# Tuning a minibinder against a STAS domain, step by step

The site on this target, a STAS domain-containing protein from Chloroflexota, mixes two kinds of chemistry. Its helices expose aliphatic and aromatic side chains, while its loops offer serines, aspartates and backbone groups. A binder has to cover the greasy surface while compensating any polar group that it cuts off from water.

All structures and binding outcomes here are computed predictions, not laboratory measurements.

Target sequence: MNGDNFMEITVTQAQGLVPISVVTPHGALDASSYKNLIQKGQELHSAGTRYLLLDLSETTFMSSAGVVALHTIALMLRGEELPDSESGWEAYKKIDRDRDTGKQKYLKLLNPTPNVDKILTMTGFKNILEVHNDLEEAVASFDL

Starting minibinder, 64 residues: MSLREEILERLEKIKKFAKENGLDEQFVKIVENLIEIVKASPERELPAAKQLVMFVEEYIKSQA

Here is the predicted structure of the unmutated complex.
Amino acid sequence: MNGDNFMEITVTQAQGLVPISVVTPHGALDASSYKNLIQKGQELHSAGTRYLLLDLSETTFMSSAGVVALHTIALMLRGEELPDSESGWEAYKKIDRDRDTGKQKYLKLLNPTPNVDKILTMTGFKNILEVHNDLEEAVASFDL
Amino acid sequence: MSLREEILERLEKIKKFAKENGLDEQFVKIVENLIEIVKASPERELPAAKQLVMFVEEYIKSQA
Repeated sequence: MNGDNFMEITVTQAQGLVPISVVTPHGALDASSYKNLIQKGQELHSAGTRYLLLDLSETTFMSSAGVVALHTIALMLRGEELPDSESGWEAYKKIDRDRDTGKQKYLKLLNPTPNVDKILTMTGFKNILEVHNDLEEAVASFDL
Repeated sequence: MSLREEILERLEKIKKFAKENGLDEQFVKIVENLIEIVKASPERELPAAKQLVMFVEEYIKSQA
């Protein structure tokens, strides 16, 4: 039984300084679909993805549920950054990087539509996640 | 109390805490935007909106 809407999600691979999973959800990212995106991120992370570029060019609408999905995936990918007892050292590096922006290193966004861009702005997620408007620039930005 | 009223009450508490403790004005604006988003949200979106409020509450707790 399918209680939620099926959301088509395209995954491709890109190679920048590091390998990147490029994930493109198609359609509305809302209460009926956001769990599908979370599950895809979890599957990729479990399979070894560390760097994820979320291509929002085919995302026609994003609700607060969509924002929850972004937050959840960002936390999931960041968990690999702090294994074992290194949290103190990585916290120290994070303080240095907070002088830069405090933005997430492992999840970045690409080509949000105007409606999606508005929700990202209103929720403050542009302060947390880098937003790019060019695939090649986005890919090159990881692990700088 | 409805789910919407619960969520809005929690967001108003976050806003009050942020203002009283001198937290960043950009954060306060974001909380105000979340209030407006919740007010306009259909009922189906409210469980996810509550989850987002819980994330914000955990953030505030970590700042204390």

Each step mutates the best design so far, called the parent, and is judged against it.

## Step 1: Positions 33, 37 and 55

The binder receives phenylalanine in place of Asn33, alanine in place of Ile37 and valine in place of Phe55. What follows is a large predicted impairment of binding.

On the parent's second helix, Asn33 hydrogen-bonds to the backbone of target Met122, and Ile37 lies against target Ile119 and Met122. On its third, Phe55 covers target Val68 and His71. The variant cannot be placed reliably, and no single mutation can be blamed.

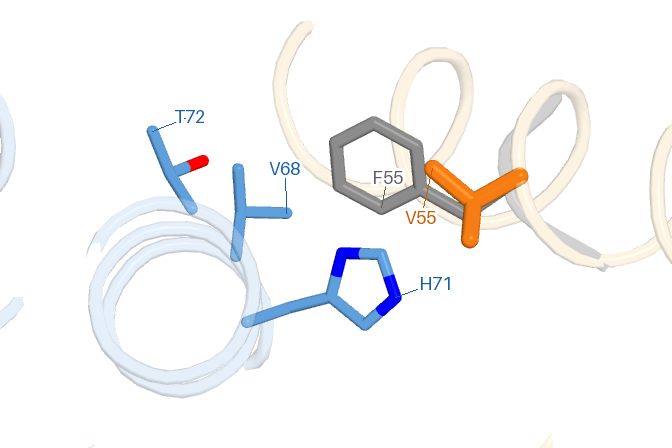
Valine (orange) in place of Phe55 (gray), overlaid on the parent's pose, with target Val68, His71 and Thr72 in blue. Throughout, dashed lines are the polar contacts of just the one model drawn; the discussion ignores those that don't recur across predictions.

## Step 2: Position 55

Next to the parent, a variant with aspartate in place of Phe55 is predicted to bind far worse.

Again no trustworthy complex emerges. A short, charged side chain probably cannot replace a ring that shields target Val68 and His71, since burying a carboxylate is costly.

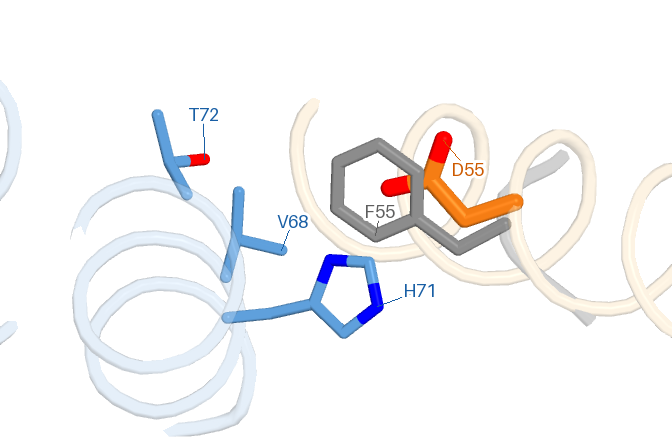
Aspartate in place of Phe55, overlaid on the parent's pose beside target Val68, His71 and Thr72.

## Step 3: Position 58

With alanine in place of Glu58, the binder is expected to hold the target far more tightly. This variant becomes the parent.

The glutamate, on the third helix, has no steady partner, whereas alanine rests against target Trp89. A methyl group plausibly lets the indole ring approach where a hydrated carboxylate would not.

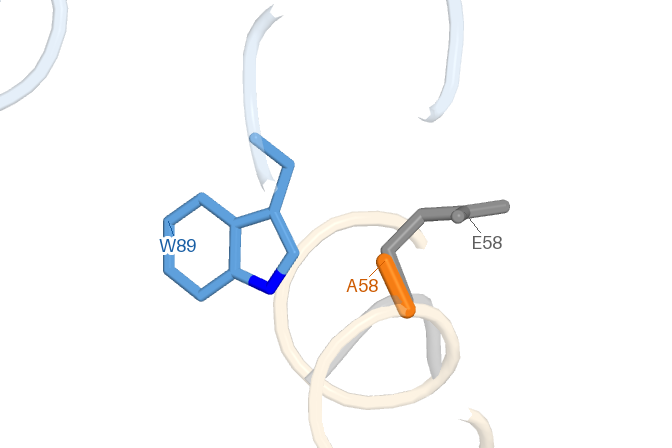
Alanine in place of Glu58 beside target Trp89, with the old binder overlaid on the new pose.

## Step 4: Positions 1, 42 and 51

Proline in place of Met1, alanine in place of Pro42 and isoleucine in place of Gln51 together appear to improve predicted binding. All three are carried forward.

Binder positions 1 and 42 sit in loops, without steady target contact before or after. Position 51, on the third helix, keeps touching target Val68, and binder Ala58 gains target Tyr92. Isoleucine seems a better match for valine than a polar amide does, although this step does not isolate its contribution.

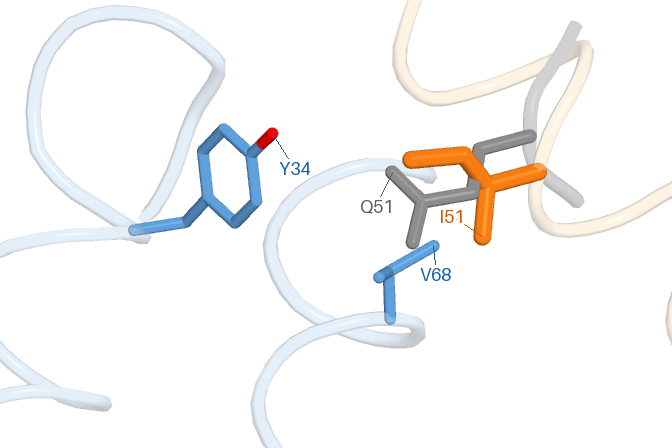
Isoleucine in place of Gln51, with target Tyr34 and Val68.

## Step 5: Position 54

Alanine in place of Met54 makes essentially no difference to modelled complex formation, and the parent stays.

The methionine leans on target Ser85, while alanine only grazes target Trp89 and Tyr92. Binder Leu52 gains target Ser64, but binder Ala58 loses Trp89. These small changes may cancel.

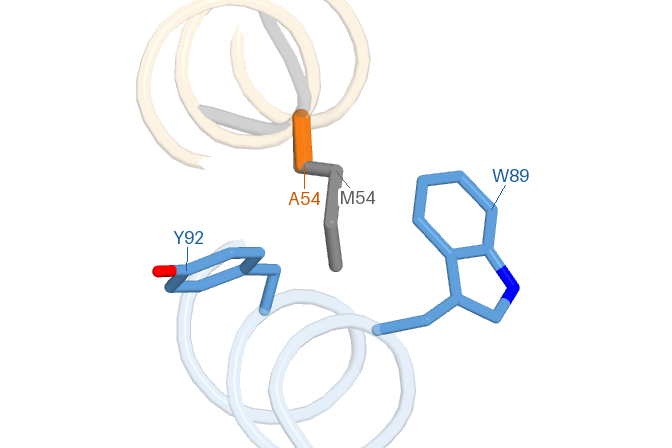
Alanine in place of Met54 near target Trp89 and Tyr92, with the old binder overlaid on the new pose.

## Step 6: Position 30

When you put serine in place of Ile30, predicted affinity falls steeply.

From the binder's second helix, isoleucine nestles against target Thr123 and Gly124. With serine, the binder's position becomes uncertain. Glycine leaves its backbone accessible, and a small polar residue probably covers that surface poorly.

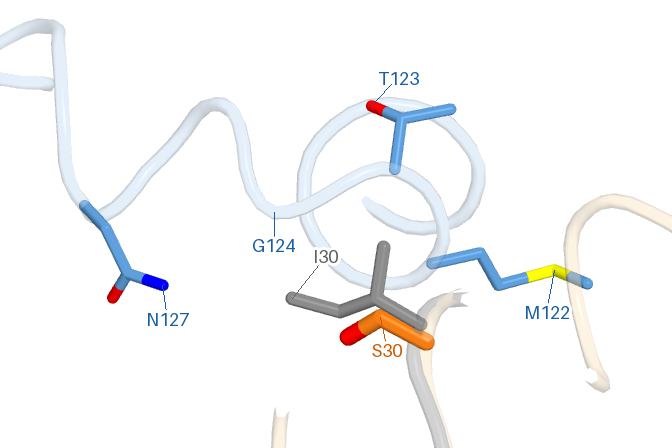
Serine in place of Ile30, overlaid on the parent's pose near target Met122, Thr123, Gly124 and Asn127.

## Step 7: Position 45

The binder takes lysine in place of Glu45. The computed result is a severe loss of binding.

Binder Glu45, on the third helix, sits near target Asp30, so reversing its charge looks attractive. However, it also hydrogen-bonds to target Ser63 and the backbone of target Ala31. Lysine's charged amine cannot accept such bonds, which may explain why the variant finds no convincing pose.

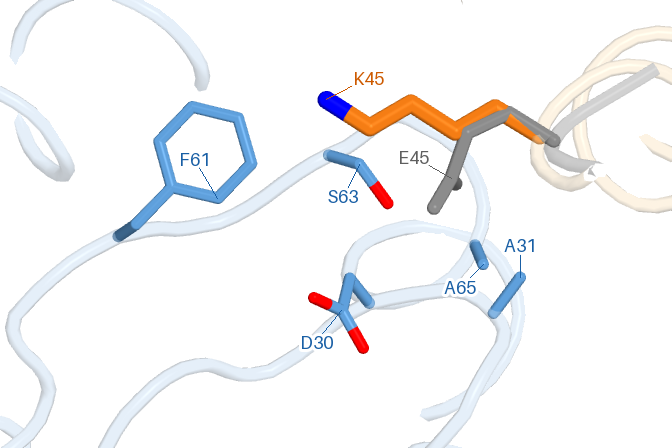
Lysine in place of Glu45, overlaid on the parent's pose near target Asp30, Ala31 and Ser63.

## Step 8: Positions 30, 45 and 49

Compared with the parent, a variant with valine in place of Ile30, arginine in place of Glu45 and isoleucine in place of Ala49 is modelled to bind much worse.

Its placement is unresolved. Arginine, like lysine, is a hydrogen-bond donor. Valine offers less cover for target Thr123 and Gly124, and isoleucine may crowd target Ser64, which binder Ala49 just brushes. Any of these could contribute.

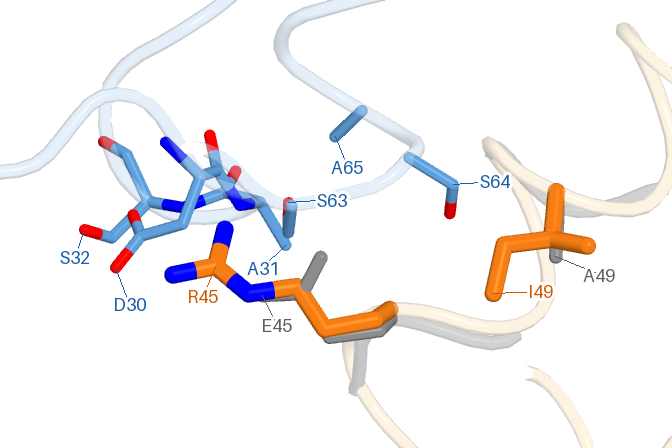
Arginine in place of Glu45 and isoleucine in place of Ala49, overlaid on the parent's pose near target Asp30, Ala31, Ser63 and Ser64.

## Step 9: Position 10

With histidine in place of Arg10, the binder's predicted grip is much tighter. This is the new parent.

Arginine, on the first helix, makes no lasting contact, but histidine lies against target Trp89. The pose shifts: binder Glu6 and Ile7 also meet Trp89, with Glu6 hydrogen-bonding to it. Binder Ala58 gives up that tryptophan, and binder Ile37 loses target Ile119. The compact ring probably helps draw the first helix into the interface.

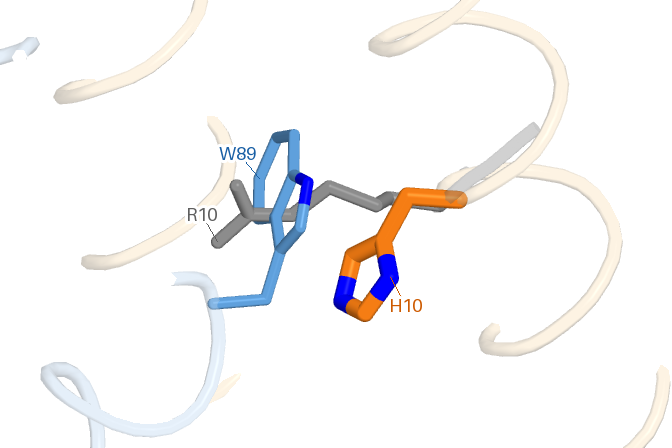
Histidine in place of Arg10 beside target Trp89, with the old binder overlaid on the new pose.

## Step 10: Position 47

Tyrosine in place of Pro47 appears to leave computed binding about level, so it is not kept.

Proline, on the third helix, scarcely reaches target Ser85, and tyrosine settles against it. Meanwhile, binder Glu45 and Lys50 lose hydrogen bonds to the backbones of target Ala65 and Ser87, respectively, and binder Ile51 leaves target Asp84. The local gain seems to be offset.

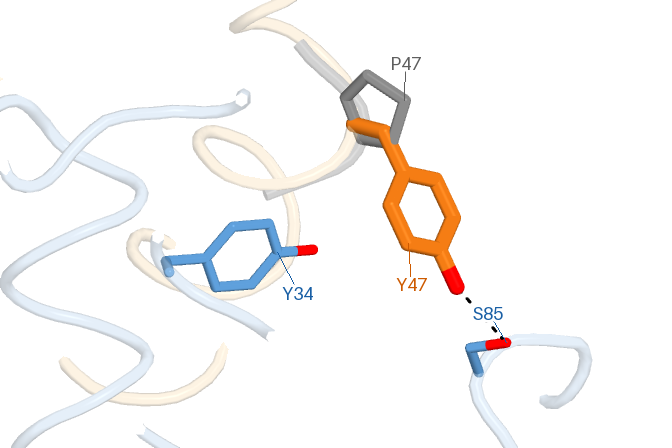
Tyrosine in place of Pro47, with target Tyr34 and Ser85.

## Step 11: Position 56

Methionine in place of Val56 brings a large loss in predicted complex formation.

Either residue only skims target Thr123 and Phe125. Along the binder's third helix, however, Glu45 loses its bond to target Ala65, Phe55 leaves target Leu75, and Lys61 loses its bond to target Tyr92. The longer side chain may disturb how this helix sits.

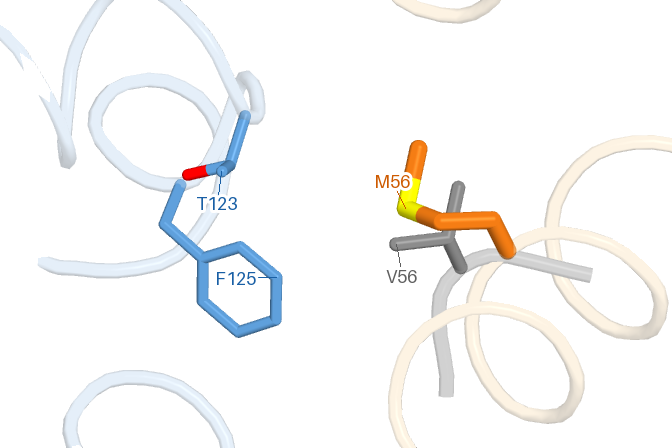
Methionine in place of Val56, with target Thr123 and Phe125.

## Step 12: Positions 47, 56 and 62

When you introduce isoleucine in place of Pro47, isoleucine in place of Val56 and tyrosine in place of Ser62, expected affinity drops sharply.

No dependable pose results. The original residues touch the target lightly at most, so their contacts do not explain the loss.

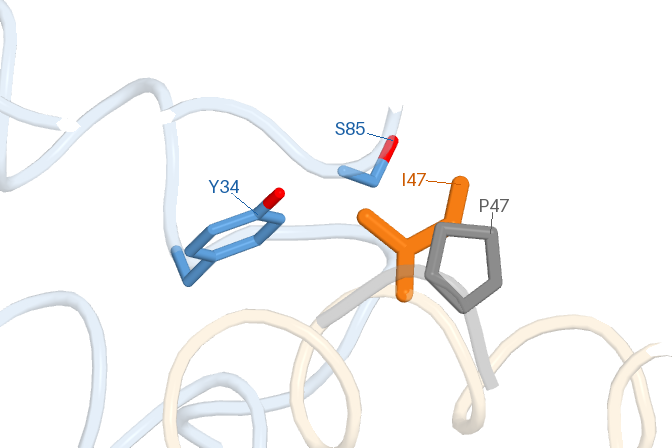
Isoleucine in place of Pro47, overlaid on the parent's pose near target Tyr34 and Ser85.

## Step 13: Position 45

The binder is given tyrosine in place of Glu45. A major impairment of modelled binding follows.

In this parent, glutamate hydrogen-bonds to target Ser63 and the backbones of target Ala31 and Ala65. A bulky phenol presumably cannot reproduce that network, and the variant has no well-defined placement.

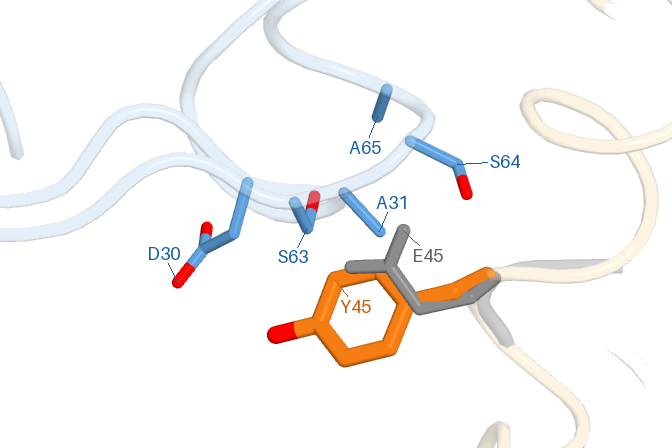
Tyrosine in place of Glu45, overlaid on the parent's pose near target Ala31, Ser63 and Ala65.

## Step 14: Position 45

Beside the parent, a variant with methionine in place of Glu45 is predicted to bind far worse.

Methionine still touches target Ala31 but makes none of the hydrogen bonds. Contacts shift further along the helix, where binder Glu57 trades target Tyr92 for a salt bridge with target Lys93. Because methionine is roughly glutamate's size, this suggests that the carboxylate itself matters.

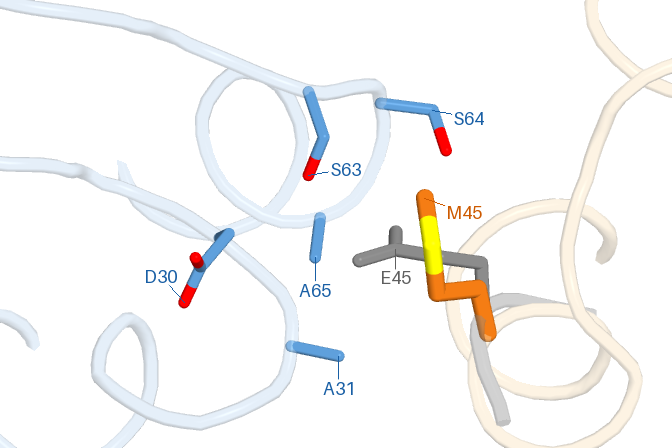
Methionine in place of Glu45, with target Asp30, Ala31, Ser63 and Ala65.

## Step 15: Positions 6, 26 and 52

With glutamine in place of Glu6, lysine in place of Gln26 and phenylalanine in place of Leu52, the binder is expected to hold on far more loosely.

Binder Gln6 keeps only a faint contact with target Trp89, without the hydrogen bond, and position 26 loses its bond to target Asn127. Binder Phe52 retains target Val67 and Phe125 but exchanges Ser64 for Thr123. The lost bonds, the added bulk or both could be responsible.

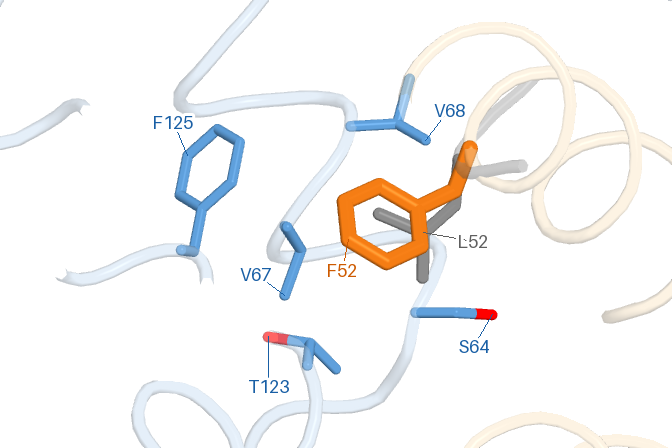
Phenylalanine in place of Leu52, with target Ser64, Val67, Thr123 and Phe125.

## Step 16: Position 37

Threonine in place of Ile37 appears to impair predicted binding, so the parent stands.

Isoleucine presses against target Met122, whereas threonine only brushes it and target Ser64. Among other shifts, binder Glu45 loses its bond to target Ala65. A smaller, more polar residue likely covers the methionine less well.

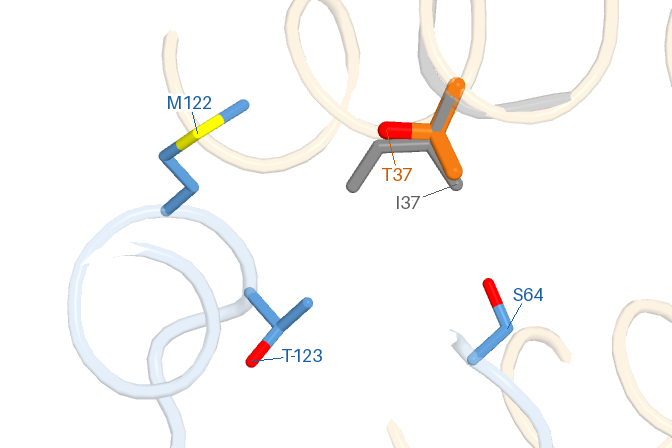
Threonine in place of Ile37, with target Ser64, Met122 and Thr123.

## The resulting design

The best design comes from step 9 and carries the new residues Pro1, His10, Ala42, Ile51 and Ala58. It is predicted to bind far better than the starting design, with a confidently modelled interface.

Final sequence: PSLREEILEHLEKIKKFAKENGLDEQFVKIVENLIEIVKASAERELPAAKILVMFVEAYIKSQA

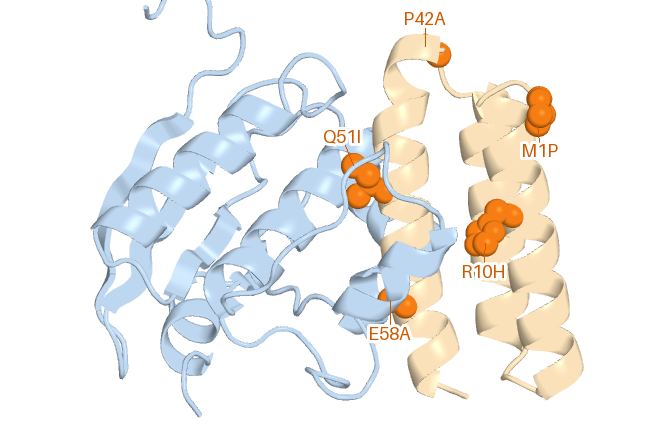
The final complex, with the target pale blue, the binder pale orange and side chains that differ from the start as orange spheres.

## What this target wants from a binder

The predictions favor glutamate at binder position 45, bonded to target Ala31, Ser63 and Ala65 despite the nearby negative charge. Lysine, tyrosine and methionine each fare far worse there.

They also favor nonpolar coverage: binder Ile30 on target Thr123 and Gly124, binder Ile37 on target Met122, and binder Phe55 on target Val68 and His71. Avoid small polar or charged replacements at these positions. Binder Ile51 and Leu52 extend this surface, though neither is tested alone.

Around the target's aromatic residues, the large predicted gains come from replacing long, charged side chains that lack partners. Binder position 10 suits a compact histidine ring against target Trp89, and position 58 a small alanine, which ends up against target Tyr92 and Ile95.

Finally, the predictions favor keeping valine at binder position 56. Methionine is costly there even though it hardly touches the target, so a light contact does not guarantee room for a larger side chain.